Student: A histidine sits on a loop just ahead of a helix in the ribosomal N-acetyltransferase YdaF from Microbulbifer. How does a 67-residue minibinder fit against that site?

The target sequence is: MNPDGFEGRLPEIPGDSLHLRWLEPADLPALRAIFGDPEIVRFMAVSCLHTDANAEAFLLSILEGFISGNLYQWGVEFQGEIVGTCTLAQIDRDNRRAELGFALARSFHGRGLMGRAVPLLLDFAFGRLGLHRIEADVDPRNLASLKLLEKLGFRHEGVLRDRWLEADGFQDSVMLGLLRREWRGHD

The starting binder is: MLSKKEKKENEKWNEEYLKTLESLTALLDAGKMTEEQAEKFKEVFKAAMDLNPDYRKIVEKHDEERN

Here is the predicted structure of the unmutated complex.
Amino acid sequence: MNPDGFEGRLPEIPGDSLHLRWLEPADLPALRAIFGDPEIVRFMAVSCLHTDANAEAFLLSILEGFISGNLYQWGVEFQGEIVGTCTLAQIDRDNRRAELGFALARSFHGRGLMGRAVPLLLDFAFGRLGLHRIEADVDPRNLASLKLLEKLGFRHEGVLRDRWLEADGFQDSVMLGLLRREWRGHD
Amino acid sequence: MLSKKEKKENEKWNEEYLKTLESLTALLDAGKMTEEQAEKFKEVFKAAMDLNPDYRKIVEKHDEERN
């Protein structure tokens, strides 16, 4: 049984022009296209998908995360296509916090889609899941993500130096956080 | 043909896949899956053994530890 009482799958999170939905095996080609692009995974803690077996492993890890309750990953559906993902990772129910992740297929960049998708996830996280704090760990070179998160009200909380060993050397983490009382609920 | 970087990333995926298989097997044994999830997991698990012989080491080790 999933710890939050979801049966078999994550619930859909509806939106105006896009929505977040559970990923199915039929979505493997879309996931392979998104996470098989080196530019998409460059700033993420997920390795590039090079084979169909890698994509199956990725979808199985999503199933495992759901069943254990440690990772919730939705597909972002826009105009009938899975164009990205939105994720709550390292879900800590004792401390009521989680880490936010997101990815968008390169062909859909520059259209404001994550600025519409991430708020749906935040509403769900703070509302339905009752979380208090959402964190983000962002590569300082990922200016687009930093700007989006700041626009959504995330506060810069510090830099963890040389936190990740990447192919081109050690990389810092910019740490951002958002509290429930800071998100839309001021009214 | 995988490049040197792509081979390293594929090896990392093999490690993550093995870890995920162990976790899912434990969840299955603990009765934490629906019947539909269990059937899907068993199908993918069998296919994974056909795709990569190294995955068989995990299955054999897990069976030894369970029995």

Tutor: All structures and changes in binding here are computed, with nothing measured. That histidine, target H50, touches binder E6 and hydrogen-bonds to binder E9. Nearby, binder W13 lies against target V46, S47, L49, N54, A57 and F58. The binder's first two helices then follow the target helix past L60 and E64 to I67.

Student: What happens with E9N in the binder's first helix and K32Y in the following loop?

Tutor: Predicted binding is weaker, so the starting design stays. Binder E9 packs against target S47 and H50, while K32 only grazes target M1 and I67. The variant cannot be placed reliably, leaving its new contacts unknown. A shorter asparagine might fail to make the hydrogen bond to H50, but either mutation could be responsible.

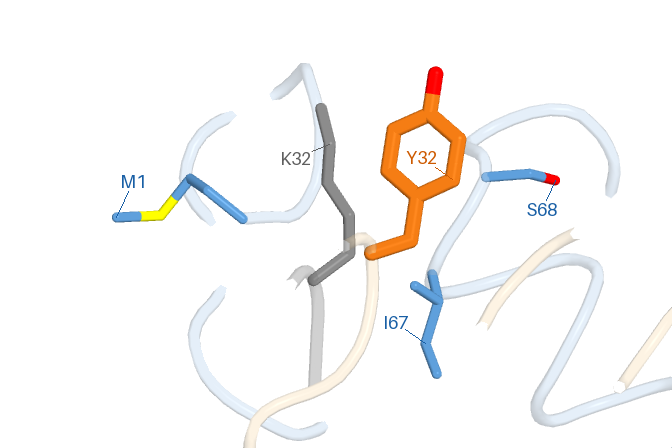
Binder K32Y is overlaid on the earlier pose near target M1, I67 and S68, with the old side chain gray, the new one orange and target residues blue. Only one of the repeated predictions is pictured each time, with dashes for its possible hydrogen bonds; the text counts only contacts that most of the models share.

Student: And W13L alone, in the first helix?

Tutor: Predicted binding is essentially unchanged, and W13 stays. Leucine still touches target S47, L49 and N54, but loses V46, A57 and F58, along with tryptophan's hydrogen bonding to the backbone of S47 and C48. Elsewhere, binder L24, Q37 and V44 pick up target L63, G8 and E56, respectively, which may offset the loss.

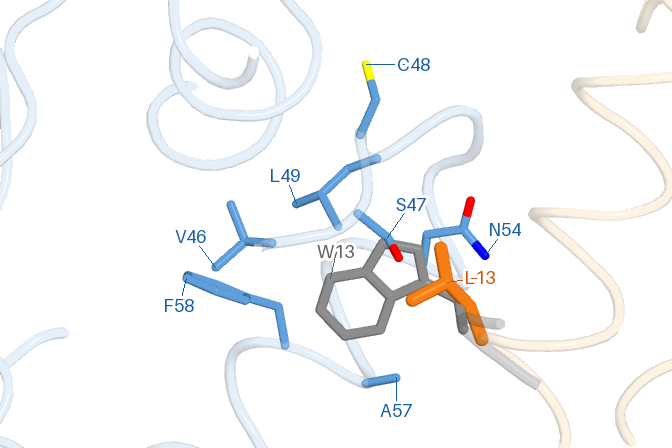
Binder W13L is shown with target V46, S47, C48, L49, N54, A57 and F58.

Student: How does E9L fare alongside V44W in the second helix?

Tutor: This variant is a poorer predicted binder and is set aside. No dependable pose emerges for it. Leucine cannot reproduce the hydrogen bond from binder E9 to target H50, and tryptophan may be too bulky where V44 meets target L60, though both explanations are inferences from the old contacts.

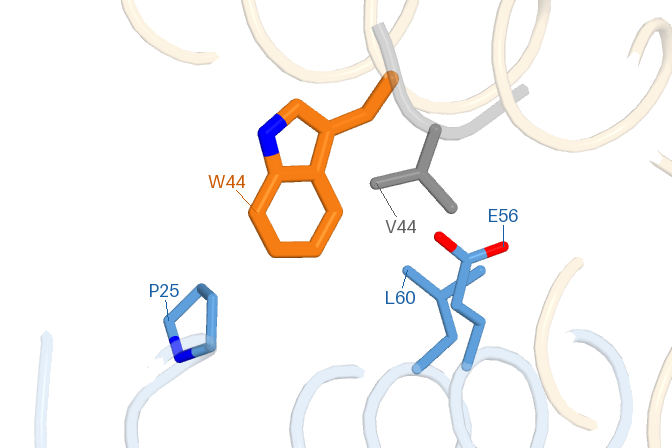
Binder V44W is overlaid on the earlier pose beside target P25, E56 and L60.

Student: What about N52D, in the loop after the binder's second helix?

Tutor: Predicted binding is improved, making this the best design so far. The asparagine has no consistent contact with the target, and the aspartate merely brushes target A53. The mutation adds a negative charge with little change in size, but so faint a contact does not explain the gain.

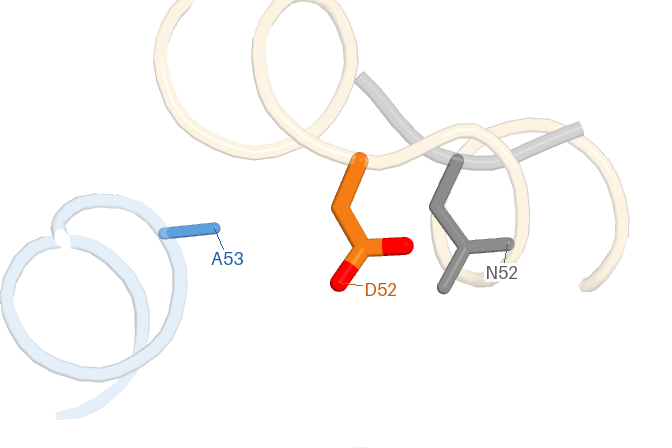
Binder N52D is shown next to target A53.

Student: With N52D carried forward, what do Y17L and S23N do in the first helix?

Tutor: They leave predicted binding about where it is, and neither is kept. Binder Y17 rests on target A57 and L60, whereas leucine reaches only A57. Binder N23 still touches target E64 but lacks serine's hydrogen bond to it. The interface seems able to absorb these losses.

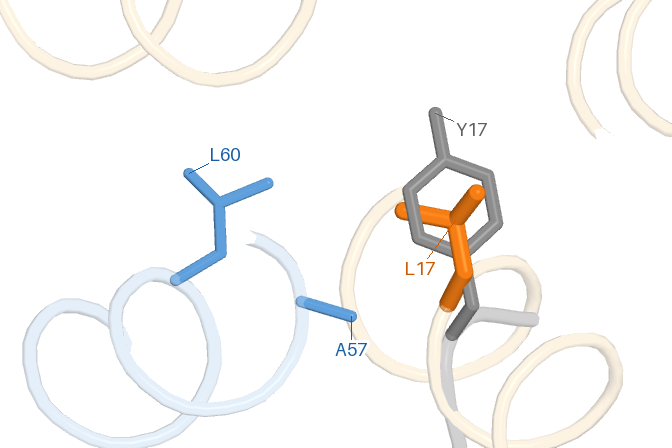
Binder Y17L is shown with target A57 and L60.

Student: Suppose Y17F is paired with L51D in the second helix?

Tutor: Predicted binding is much stronger, and both mutations join the best design so far. Binder F17, lacking tyrosine's hydroxyl, keeps target A57 and loses L60. Binder D51 touches target A53 as leucine did, but brings a negative charge close to the target's D52 and E56, which would ordinarily be unfavorable.

New packing appears between binder K40 and target P25, and between binder A47 and target E56. The second helix may therefore sit better, though the contacts at the mutated positions do not explain the result, and neither mutation can take the credit alone.

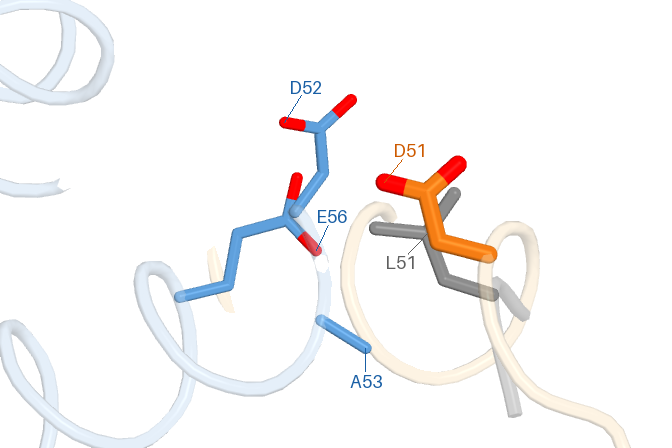
Binder L51D is shown among target D52, A53 and E56.

Student: What does E6H do, near the start of the first helix?

Tutor: It makes no appreciable difference to predicted binding, so E6 remains. The glutamate lies against target H50, while the histidine finds no lasting partner. The hydrogen bond from binder N10 to target N54 also disappears, suggesting that these contacts at the edge of the site are dispensable.

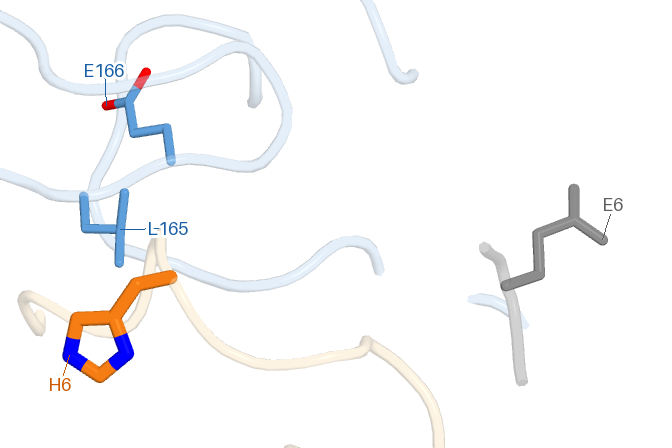
Binder E6H is shown with target L165 and E166, with the old binder overlaid on the new pose.

Student: How about Q37H and D51H, toward opposite ends of the second helix?

Tutor: Together they are predicted to impair binding severely, and both are dropped. Beforehand, binder Q37 touches target G8 and I67, and binder D51 touches target A53. The variant's placement is too uncertain to describe new contacts. A rigid histidine ring might fit poorly at either position, but the pair cannot tell us which.

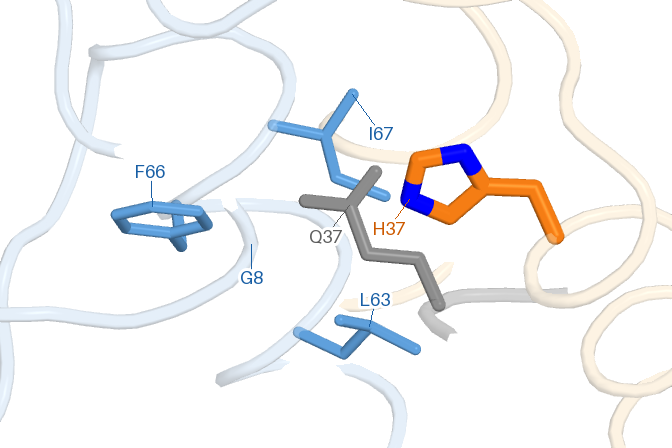
Binder Q37H is overlaid on the earlier pose near target G8, L63, F66 and I67.

Student: What comes of S23A in the first helix with A48V in the second?

Tutor: The modelled interface deteriorates, so the best design so far stands. Binder A23 still touches target E64 but cannot supply serine's hydrogen bond. Binder V48 retains the backbone hydrogen bond to target E56 and adds packing against it.

Elsewhere, binder F45, D51 and Y55 lose target L60, A53 and A57, respectively. Binder F17 and T20 gain target L60 and S61, while binder E36 approaches the similarly charged target E24. The branched valine may shift the helix, although the missing serine hydroxyl could also matter.

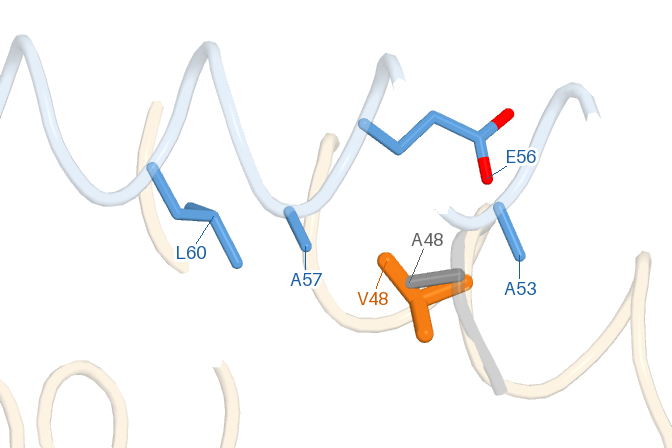
Binder A48V is shown with target A53, E56, A57 and L60.

Student: And Q37D by itself?

Tutor: Predicted binding holds roughly steady, and Q37 is retained. The shorter aspartate keeps target I67 but no longer reaches G8. Binder F17 gains target L60 as binder K40 loses target P25. Glutamine's full reach therefore seems unnecessary here.

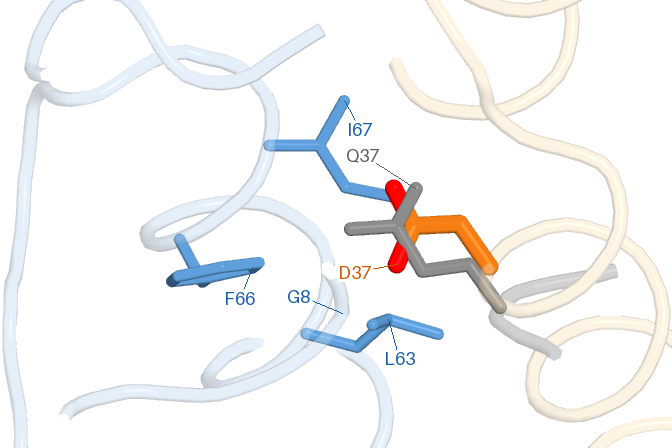
Binder Q37D is shown with target G8, L63, F66 and I67.

Student: What is the effect of A47R with D51Y, both in the second helix?

Tutor: Predicted binding is sharply reduced, and the variant is discarded. Binder A47 simply packs against target E56, whereas arginine adds a salt bridge. Binder Y51 removes the like-charge pairing and spreads over target D52, A53 and E56.

Those contacts sound attractive, and binder F17 also gains target L60. However, binder A48 trades its backbone hydrogen bond to target E56 for packing, and binder V44 loses target P25. One inference is that the larger side chains unseat the second helix, costing more than the salt bridge returns.

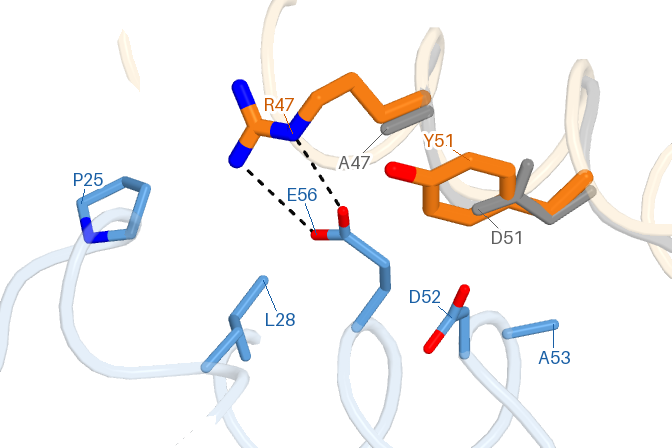
Binder D51Y and A47R are shown with target P25, L28, D52, A53 and E56.

Student: What if F17Y restores the tyrosine while A48L goes into the second helix?

Tutor: That gives a far poorer predicted binder, so F17 and A48 stay. Tyrosine touches target L60 as well as A57. Leucine keeps the backbone hydrogen bond to target E56 and adds packing against E56 and A57. As in the variant containing A48V, binder F45 loses target L60 and binder E36 nears target E24. The recurrence suggests that bulk at binder position 48 disturbs the fit, but the restored hydroxyl may contribute too.

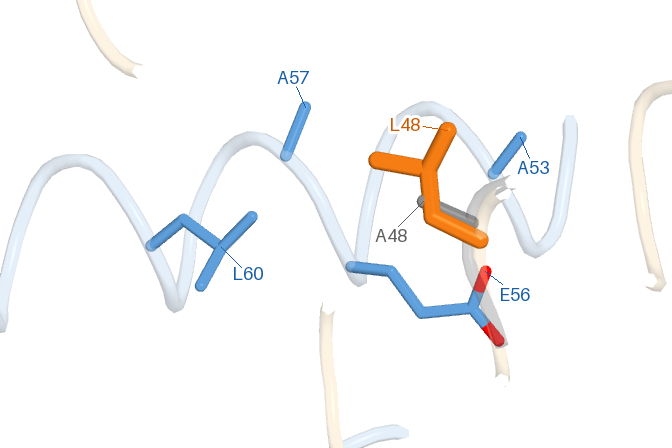
Binder A48L is shown beside target A53, E56, A57 and L60.

Student: How do the charge reversals E39K and K57E, in the second and third helices, compare?

Tutor: Predicted binding is about the same, and neither is adopted. Neither binder position has a persistent target contact before or after, which probably explains the tolerance. Binder T20 gains a contact with target S61 without evident benefit.

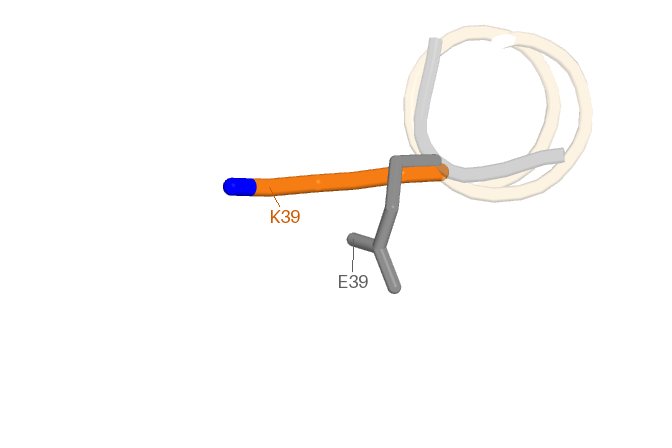
Binder E39K is shown with no target residue close enough to draw.

Student: What about K40M and F45L in the second helix?

Tutor: The modelled interface improves, and this becomes the best design so far. Binder K40 forms a salt bridge with target E24 and touches P25. Methionine gives up the bridge, keeps P25 and reaches target L59 and L63. Meanwhile, binder L45 only skims target L60, where phenylalanine packed. A flexible, nonpolar methionine plausibly suits that patch of proline and leucines, though its effect is not separated from that of F45L.

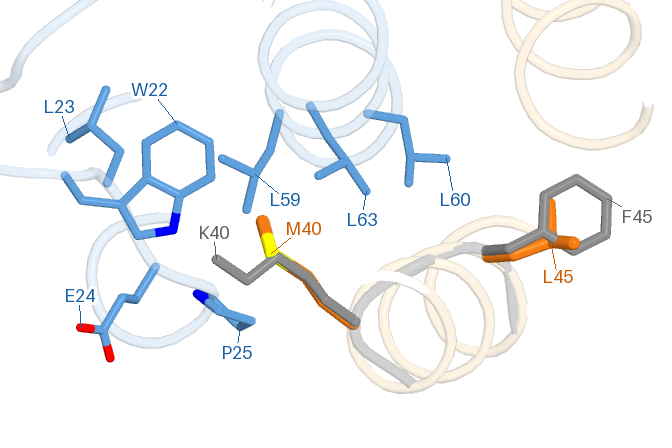
Binder K40M and F45L are shown with target W22, L23, E24, P25, L59, L60 and L63.

Student: On that background, what do E43M and A47I do in the same helix?

Tutor: Predicted binding barely moves, so they are left out. Methionine touches target P25 as glutamate did, and isoleucine touches target E56 as alanine did, while binder D51 loses target A53. The more hydrophobic side chains find no new partners, which may be why they add nothing.

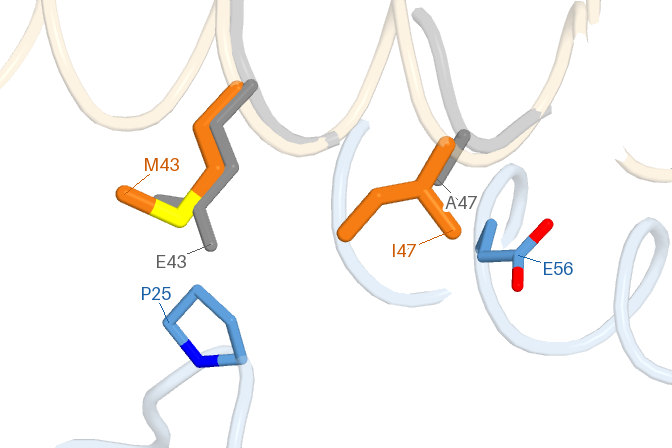
Binder E43M and A47I are shown with target P25 and E56.

Student: And A47R combined with D52E in the binder's loop?

Tutor: Predicted binding is again largely unchanged, and neither mutation is carried forward. Binder position 47 keeps its contact with target E56, this time without a salt bridge, and position 52 keeps target A53. Since arginine is tolerated here, D51Y is the likelier cause of the loss seen with A47R and D51Y, although the backgrounds and partner mutations differ.

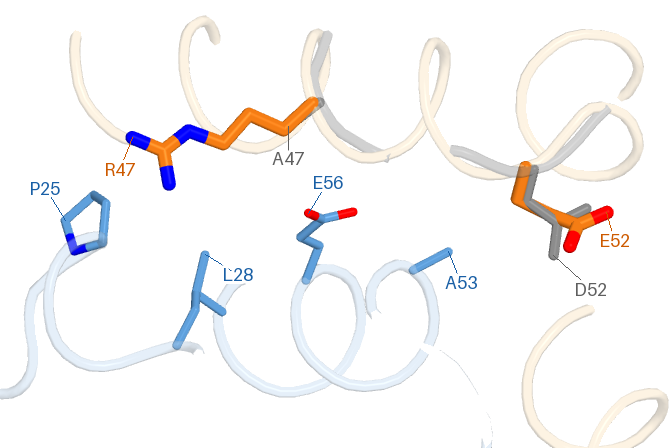
Binder A47R and D52E are shown with target P25, L28, A53 and E56.

Student: Which design comes out best overall?

Tutor: It carries Y17F, K40M, F45L, L51D and N52D, and its predicted binding is much stronger than that of the start, with a confidently modelled interface.

Its sequence is: MLSKKEKKENEKWNEEFLKTLESLTALLDAGKMTEEQAEMFKEVLKAAMDDDPDYRKIVEKHDEERN

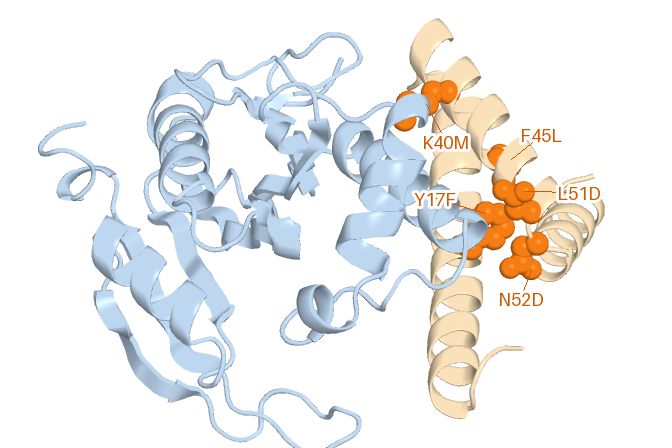
The whole final complex is shown with the target pale blue, the binder pale orange and the side chains that differ from the start as orange spheres.

Student: So what does this target want from a binder?

Tutor: The predictions favor a largely nonpolar face along the target helix. Binder F17, T20, L24 and V44 cover the stretch around target A57 and L60, binder L27 and M33 meet target I67, and a flexible hydrophobic M40 reaches target P25, L59 and L63, accompanied by L45. Binder W13 spans the target's loop and helix, although leucine is tolerated there.

Polar side chains border that face, with binder E9, S23 and E36 pairing with target H50, E64 and R9, respectively. Near target A53 and E56, the predictions favor compact binder residues: alanine at 48, whose backbone hydrogen-bonds to E56, and aspartate at 51 despite the neighboring acids. An acidic residue at binder position 52 is the only gain traced to a single mutation.

The predictions disfavor variants that replace binder E9, add bulk at 44 or 48, or put rings at 37 or 51, though each warning comes from paired mutations. Overall, they appear to favor preserving the fit of the second helix over adding bulk or a salt bridge beside target E56.